The binder covers a mostly helical surface of a DUF309 domain-containing protein from Intrasporangiaceae, where aromatic and aliphatic side chains lie among charged ones. It is a 90-residue minibinder that meets this surface with helix 1, the loop that follows, and parts of helices 2 and 4. All structures and outcomes here are computed, and none has been checked by experiment.

Target sequence: MSEIDHRRLGVDLYNATWDLLEQTDRSPEDDDEMLARAHASMYHWGRYDGVQPENMGRGHWLVSRVHAVLGQPDAAAYHAARYVTIARGGAGEPWDLAAALEASARAAGLGGDFEAADRFEAEAREVLATMDDPEDREVVEKDLATLPQRP

Starting binder: MSYNFEELKEIAEELYIYANRHQFDNEEDGKELKKGIDKAEKAIDKGDENAAKMLEEIVKKHSSFFKRQIDKFLKPESLLYKFAKEVLGQ

Predicted complex (target, then binder):
């Protein structure tokens, strides 16, 4: 049996998920594929012997975003929370915690809990305010700008 | 290639977001790309006439990455798409 390159598959499936996330007119089959790619990416990262906590965290972010785009707030919230835990443990870069809190705000707002969403967004902005890199701040701020709006 | 500094800034910002969305064959390539973009943005902010060339060199250095990804992720009307196609397709 050929040796499976788990890291390569984790990377390629992650990037291939973005091919579908960028589309605005996905078919139900495209939606199924997008969800499968995101979960498969995280699975293969988990099988990679050299995996780091931030790799798993960023996998959870992608799965959270896919669930949010598909209108599945409970699953989105679960994976956002997993990322928050990993990032608060000190894994990754300063922007990882901000992105995890953005994902939490998105899931909460999608689920109709705008008080929780406001708290997550406020915490994300506190983290952003402490960061030195303005370009990393801008990436997360652009995601925050697309959070679900109150009715 | 005739881009003013406002257009070069838009290209650099879009390039950084694009680089952040994706994972790389190795982590060092991603870090190097982001460092290069940051340096180019500082040059743009100072009005350095070499800023366009700095962005060209970034796209050329990471050409394998961009050739795999550009047609899938970038809308043809975006400045980054036009810039990258000019750099790589000429």

Each design is made from the best one so far, called the reference, and compared with it. The starting binder is the first reference, and all mutations are in the binder.

## Design 1: D25→Q

Loop residue D25 forms a salt bridge with target R8 and a backbone hydrogen bond to target R7. D25→Q ranks far worse, and the prediction gives no reliable binding pose. Glutamine is polar but neutral, so the likely loss is the negative charge beside these arginines.

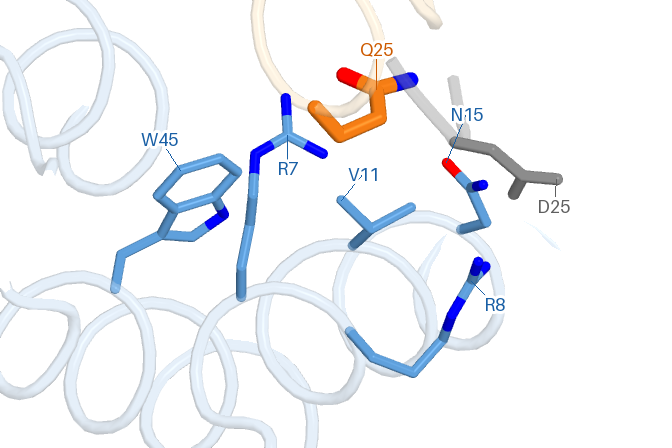
D25→Q overlaid on the reference pose near target R7 and R8, with the old side chain gray, the new one orange and target residues blue. Throughout, dashed lines are the polar contacts of just the one model drawn; some don't hold up in repeat predictions, and the text doesn't count them.

## Design 2: I17→M and Q69→D

I17 in helix 1 rests against target K142, while Q69 in helix 4 has no lasting target contact. The pair is predicted to be harmless but no gain, and is not kept. M17 touches target V139 instead, and binder K72 loses its salt bridge to target D19. Position 17 seems to accept either hydrophobic side chain.

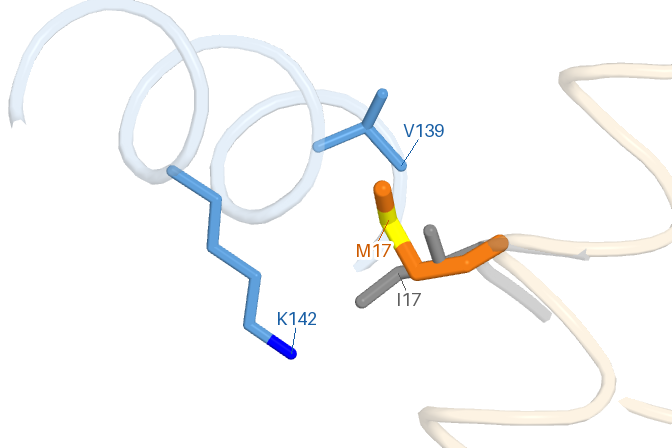
I17→M beside target V139 and K142.

## Design 3: H22→W and Q23→L

In the loop, H22 lies against target N15. Q23 sits on target V11, Y14 and W45, with a hydrogen bond to W45 and a backbone one to N15. This design comes out far behind in the prediction, with no dependable pose. Tryptophan's bulk or leucine's branching may fit poorly, but their effects cannot be separated.

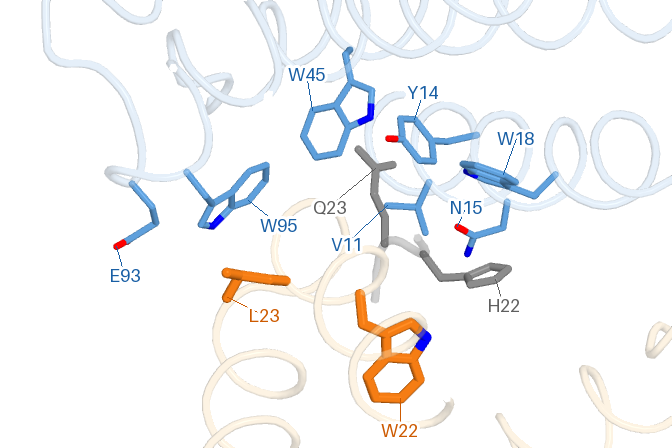
H22→W and Q23→L overlaid on the reference pose near target Y14, N15 and W45.

## Design 4: H22→K and Q23→R

The same loop residues, which cover target V11, Y14, N15 and W45, both become basic. The change is predicted to be very harmful, and the binder's placement becomes uncertain. Long, charged side chains plausibly pay a price for shedding water on this largely uncharged patch.

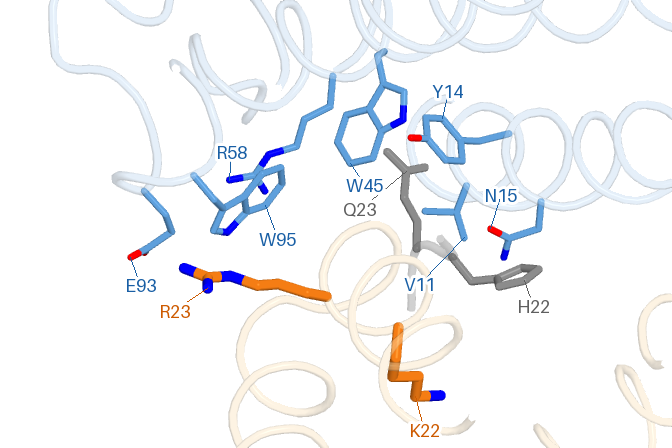
H22→K and Q23→R overlaid on the reference pose near target N15, W45 and R58.

## Design 5: F24→V

Loop residue F24 only grazes target R7 and V11. With valine there, the design ranks far worse and has no convincing pose. Such light contacts do not explain the loss, though the ring may help hold the loop in shape.

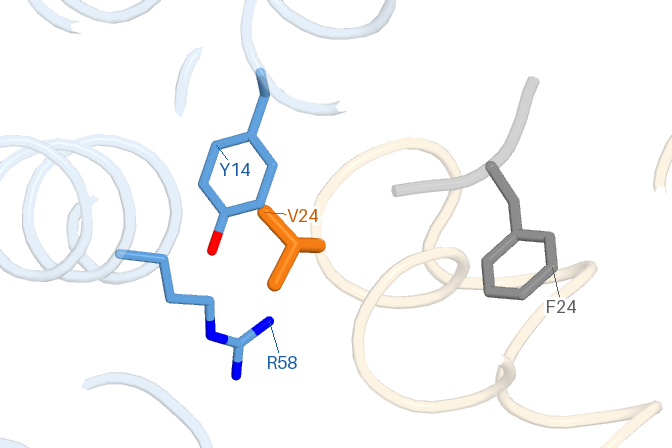
F24→V overlaid on the reference pose with target Y14 and R58.

## Design 6: Q23→F

Here Q23 alone changes, at its seat on target V11, Y14 and W45. Q23→F comes out far behind in the prediction, and no reliable pose emerges. Although two of those neighbors are aromatic, the site may be too tight for another rigid ring.

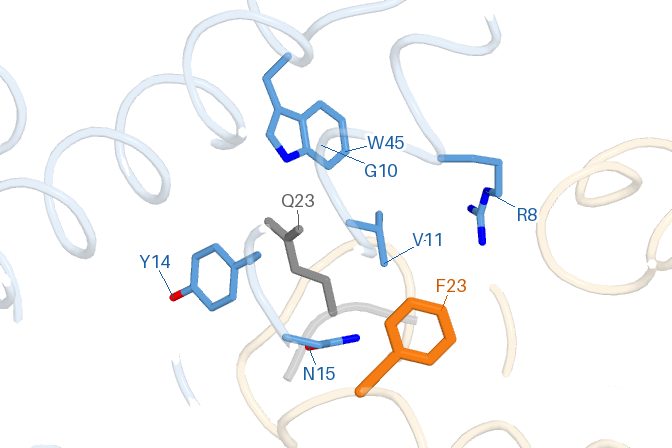
Q23→F among target V11, Y14, N15 and W45.

## Design 7: D38→K

D38 in helix 2 sits close to another acid, target E135. D38→K is predicted to be very helpful, and this design becomes the reference. K38 lies against target D133 and E135 and forms a salt bridge with D133. The gain probably comes from turning repulsion into attraction.

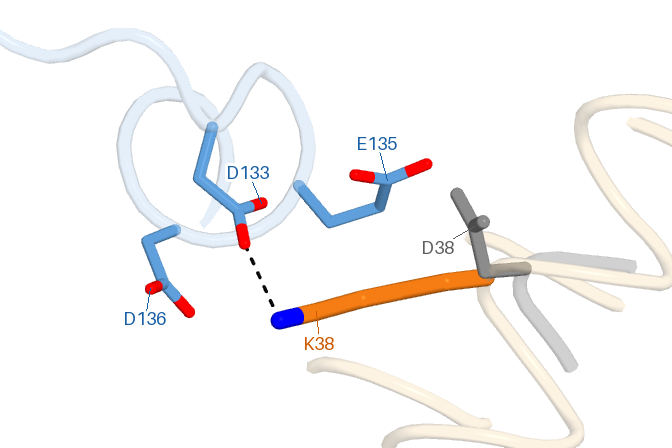
D38→K beside target D133, E135 and D136.

## Design 8: R21→M and K38→R

In the new reference, R21 of helix 1 rests on target W18 with a backbone hydrogen bond, pairs with target D143 and lies near target R65. K38 pairs with target D133. The double mutation ranks far worse, leaving the pose unresolved. Position 38 stays positive, so losing the arginine at 21 is the likelier cause, though it is not isolated.

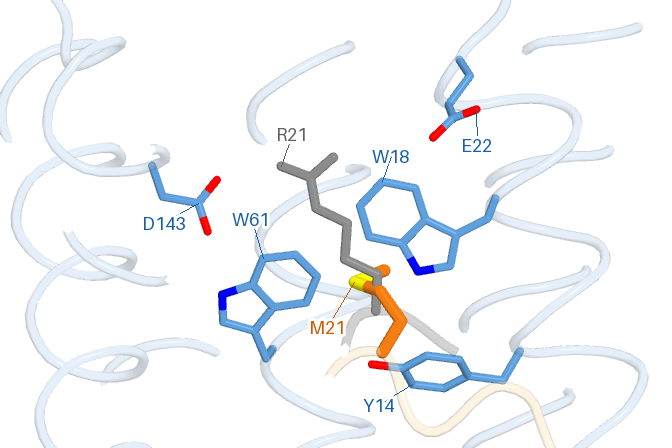
R21→M overlaid on the reference pose near target W18, E22 and D143.

## Design 9: N20→S and D25→E

N20 in helix 1 touches target V139, while D25 has its backbone bond to target R7 and sits near the acidic target D12. The design ranks about level with the reference and is not kept. S20 still touches V139. E25 forms a salt bridge with target R8 but also approaches target D5, so gains and costs may cancel.

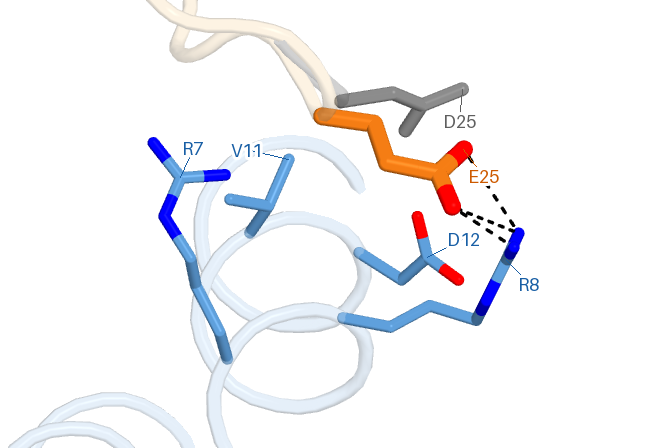
D25→E beside target R7, R8 and D12.

## Design 10: Y16→H and F24→M

Y16 in helix 1 lies across target E135, D136 and V139 and hydrogen-bonds to D136. F24 has a backbone hydrogen bond to target R7 in this reference. Together the mutations are predicted to be very harmful, and the binder cannot be placed reliably. Losing either large aromatic side chain could be responsible.

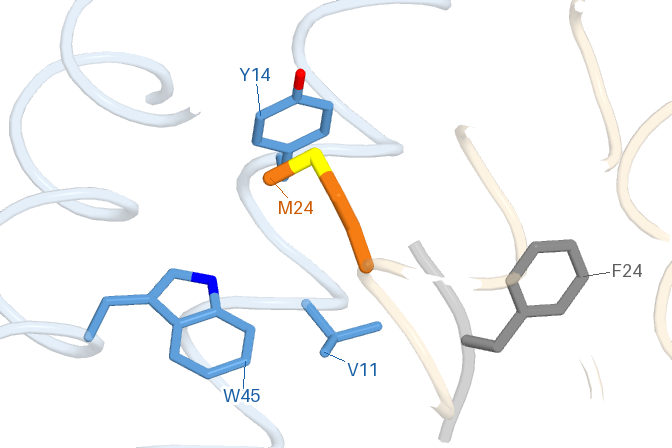
F24→M overlaid on the reference pose near target V11, Y14 and W45.

## Design 11: H22→L and N26→W

H22 contacts target N15, and N26, farther along the loop, just brushes target R7. This pair ranks far worse and yields no trustworthy pose. Leucine may suit the polar N15 poorly, or tryptophan may disturb the loop.

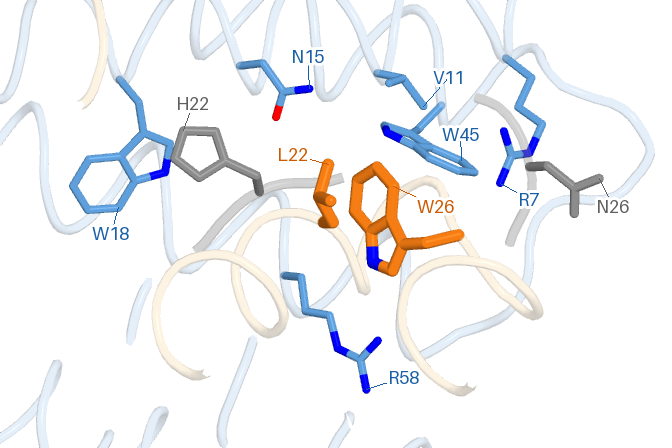
H22→L and N26→W overlaid on the reference pose near target R7, N15 and W18.

## Design 12: D25→E and F73→S

D25 makes its backbone bond to target R7, and F73 in helix 4 rests on target W18 and D19. The design comes out ahead in the prediction, and both mutations carry forward. E25 again pairs with target R8, S73 only skims target D19 and E22, and binder K75 gains a hydrogen bond to the backbone of target E22. Since D25→E brings no net gain in design 9, F73→S may contribute, but neither is tested alone.

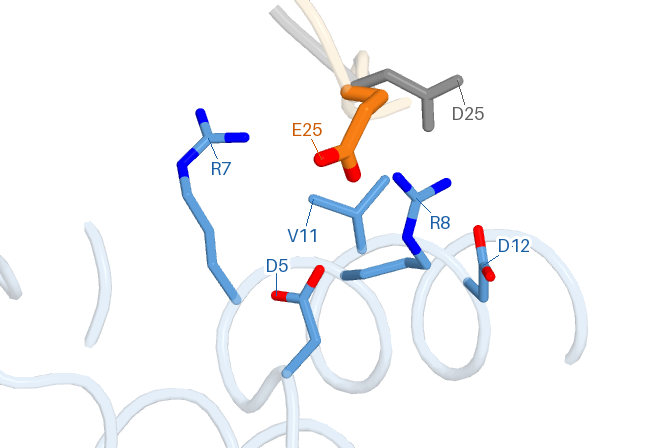
D25→E among target D5, R7, R8 and D12.

## Design 13: Q23→M and E41→H

Q23 hydrogen-bonds to target W45, and E41 in helix 2 lies near the like charge of target E135. This design ranks better and becomes the reference. M23 keeps glutamine's packing without the W45 bond, while H41 hydrogen-bonds to E135. Relief of repulsion may outweigh the lost hydrogen bonds, which also include those of binder R21 and K75.

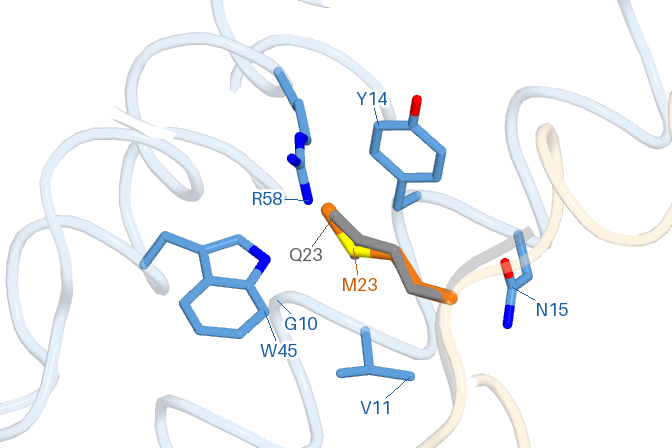
Q23→M against target V11, Y14 and W45.

## Design 14: Y16→F and S73→E

Y16 hydrogen-bonds to target D136, and S73 lightly touches target D19 and E22. The prediction puts this design far behind. F16 keeps the packing but lacks the bonding hydroxyl, and E73 finds no stable contact. The missing bond, an added acid near two target acids, or both could explain the drop.

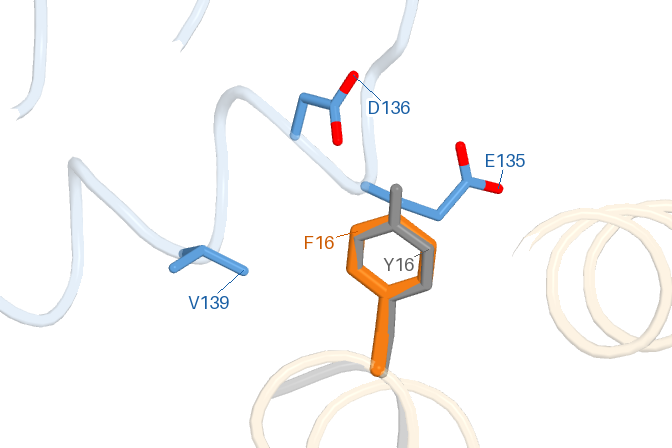
Y16→F against target E135, D136 and V139.

## Design 15: Y16→Q

Y16, which spans target E135, D136 and V139, now changes alone. Y16→Q is predicted to be very harmful. Q16 touches E135 and V139 but loses D136, and binder H41 loses its hydrogen bond to E135. Tyrosine seems to offer a combination of reach and packing that glutamine cannot match.

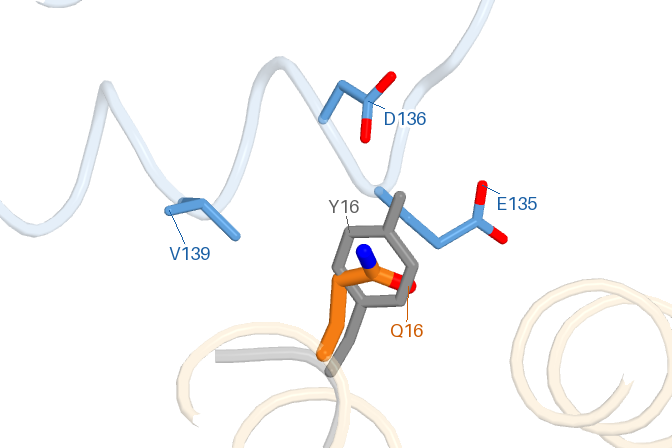
Y16→Q beside target E135, D136 and V139.

## Design 16: E25→D and K38→E

E25 lies against target R8, and K38 forms a salt bridge with target D133. The result ranks far worse. D25 pairs with R8, but E38 puts negative charge beside target D133 and E135. That repulsion is the probable cause, in line with design 7.

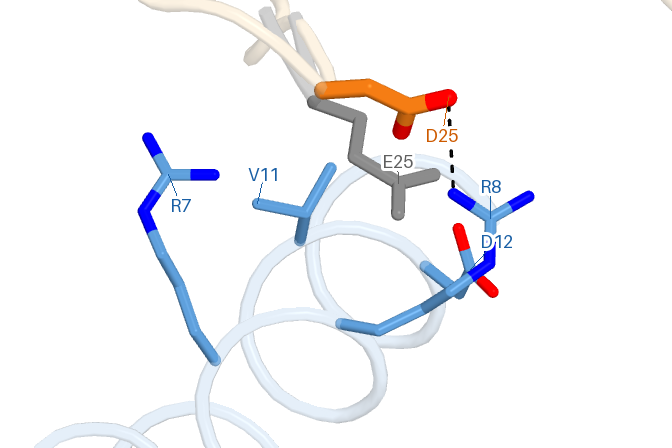
E25→D beside target R7, R8 and D12.

## Design 17: R21→F and K72→I

R21 rests on target W18 and pairs with target E22, while K72 in helix 4 touches target D19. The design comes out far behind in the prediction. F21 contacts target W18, W61 and V139, and I72 still touches D19. The added hydrophobic contact apparently cannot replace positive charge near these acids.

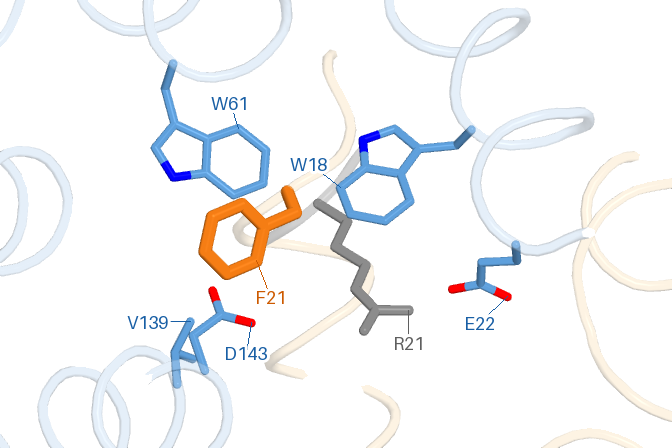
R21→F among target W18, E22, W61 and V139.

## Design 18: Y18→R and M23→Q

Binder Y18 in helix 1 hardly reaches target E22, and M23 sits on target V11, Y14 and W45. The pair is predicted to be helpful and is kept. R18 forms a salt bridge with E22, and Q23 restores the hydrogen bond to W45, so either may contribute. Binder H22 and S73 also gain hydrogen bonds to target N15 and E22, respectively.

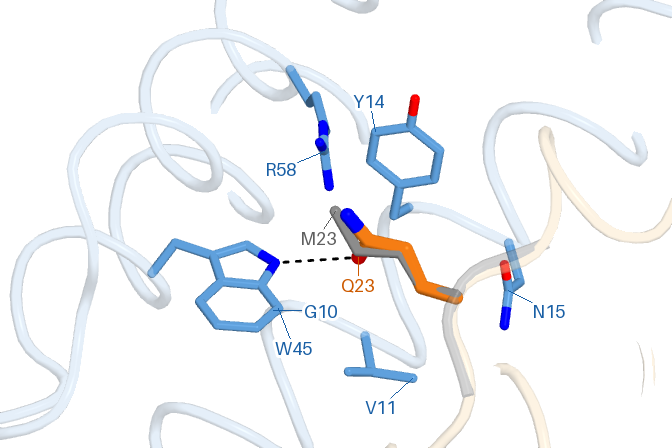
M23→Q against target V11, Y14, N15 and W45.

## What the predictions favor

Design 18 is the best overall, ranking far better than the start with a confidently predicted interface. It carries Y18→R, D25→E, D38→K, E41→H and F73→S.

Final binder: MSYNFEELKEIAEELYIRANRHQFENEEDGKELKKGIKKAHKAIDKGDENAAKMLEEIVKKHSSFFKRQIDKSLKPESLLYKFAKEVLGQ

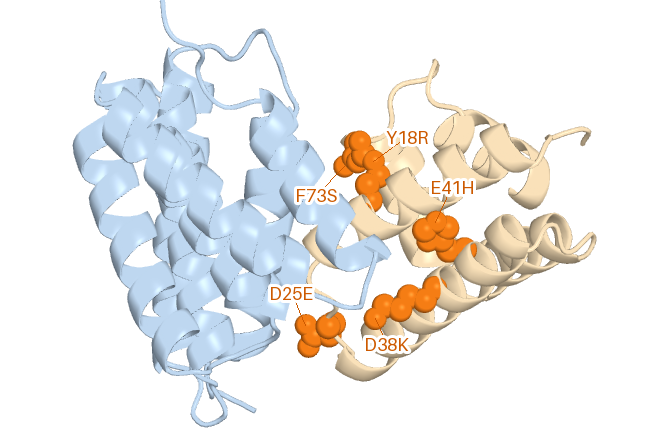
The final complex, with the target pale blue, the binder pale orange and side chains that differ from the start as orange spheres.

The predictions favor charges that complement the target's. The clearest case is lysine at binder position 38, facing target D133 and E135. Position 25 prefers an acid of either length beside target R7 and R8. Paired mutations give less direct support for arginines at binder positions 18 and 21 near target E22, histidine at 41 and serine at 73.

The central packing favors tyrosine at binder position 16, bonded to target D136, and a slender, neutral glutamine or methionine at 23, on target V11, Y14 and W45. Binder F24 is best retained, as is H22, although H22 is only changed alongside other residues. Positions 17 and 20 appear more tolerant. The changes to avoid are an acid at 38, a neutral amide at 25, a ring at 23, loss of the aromatic residues at 16 and 24, and probably a hydrophobic replacement for R21.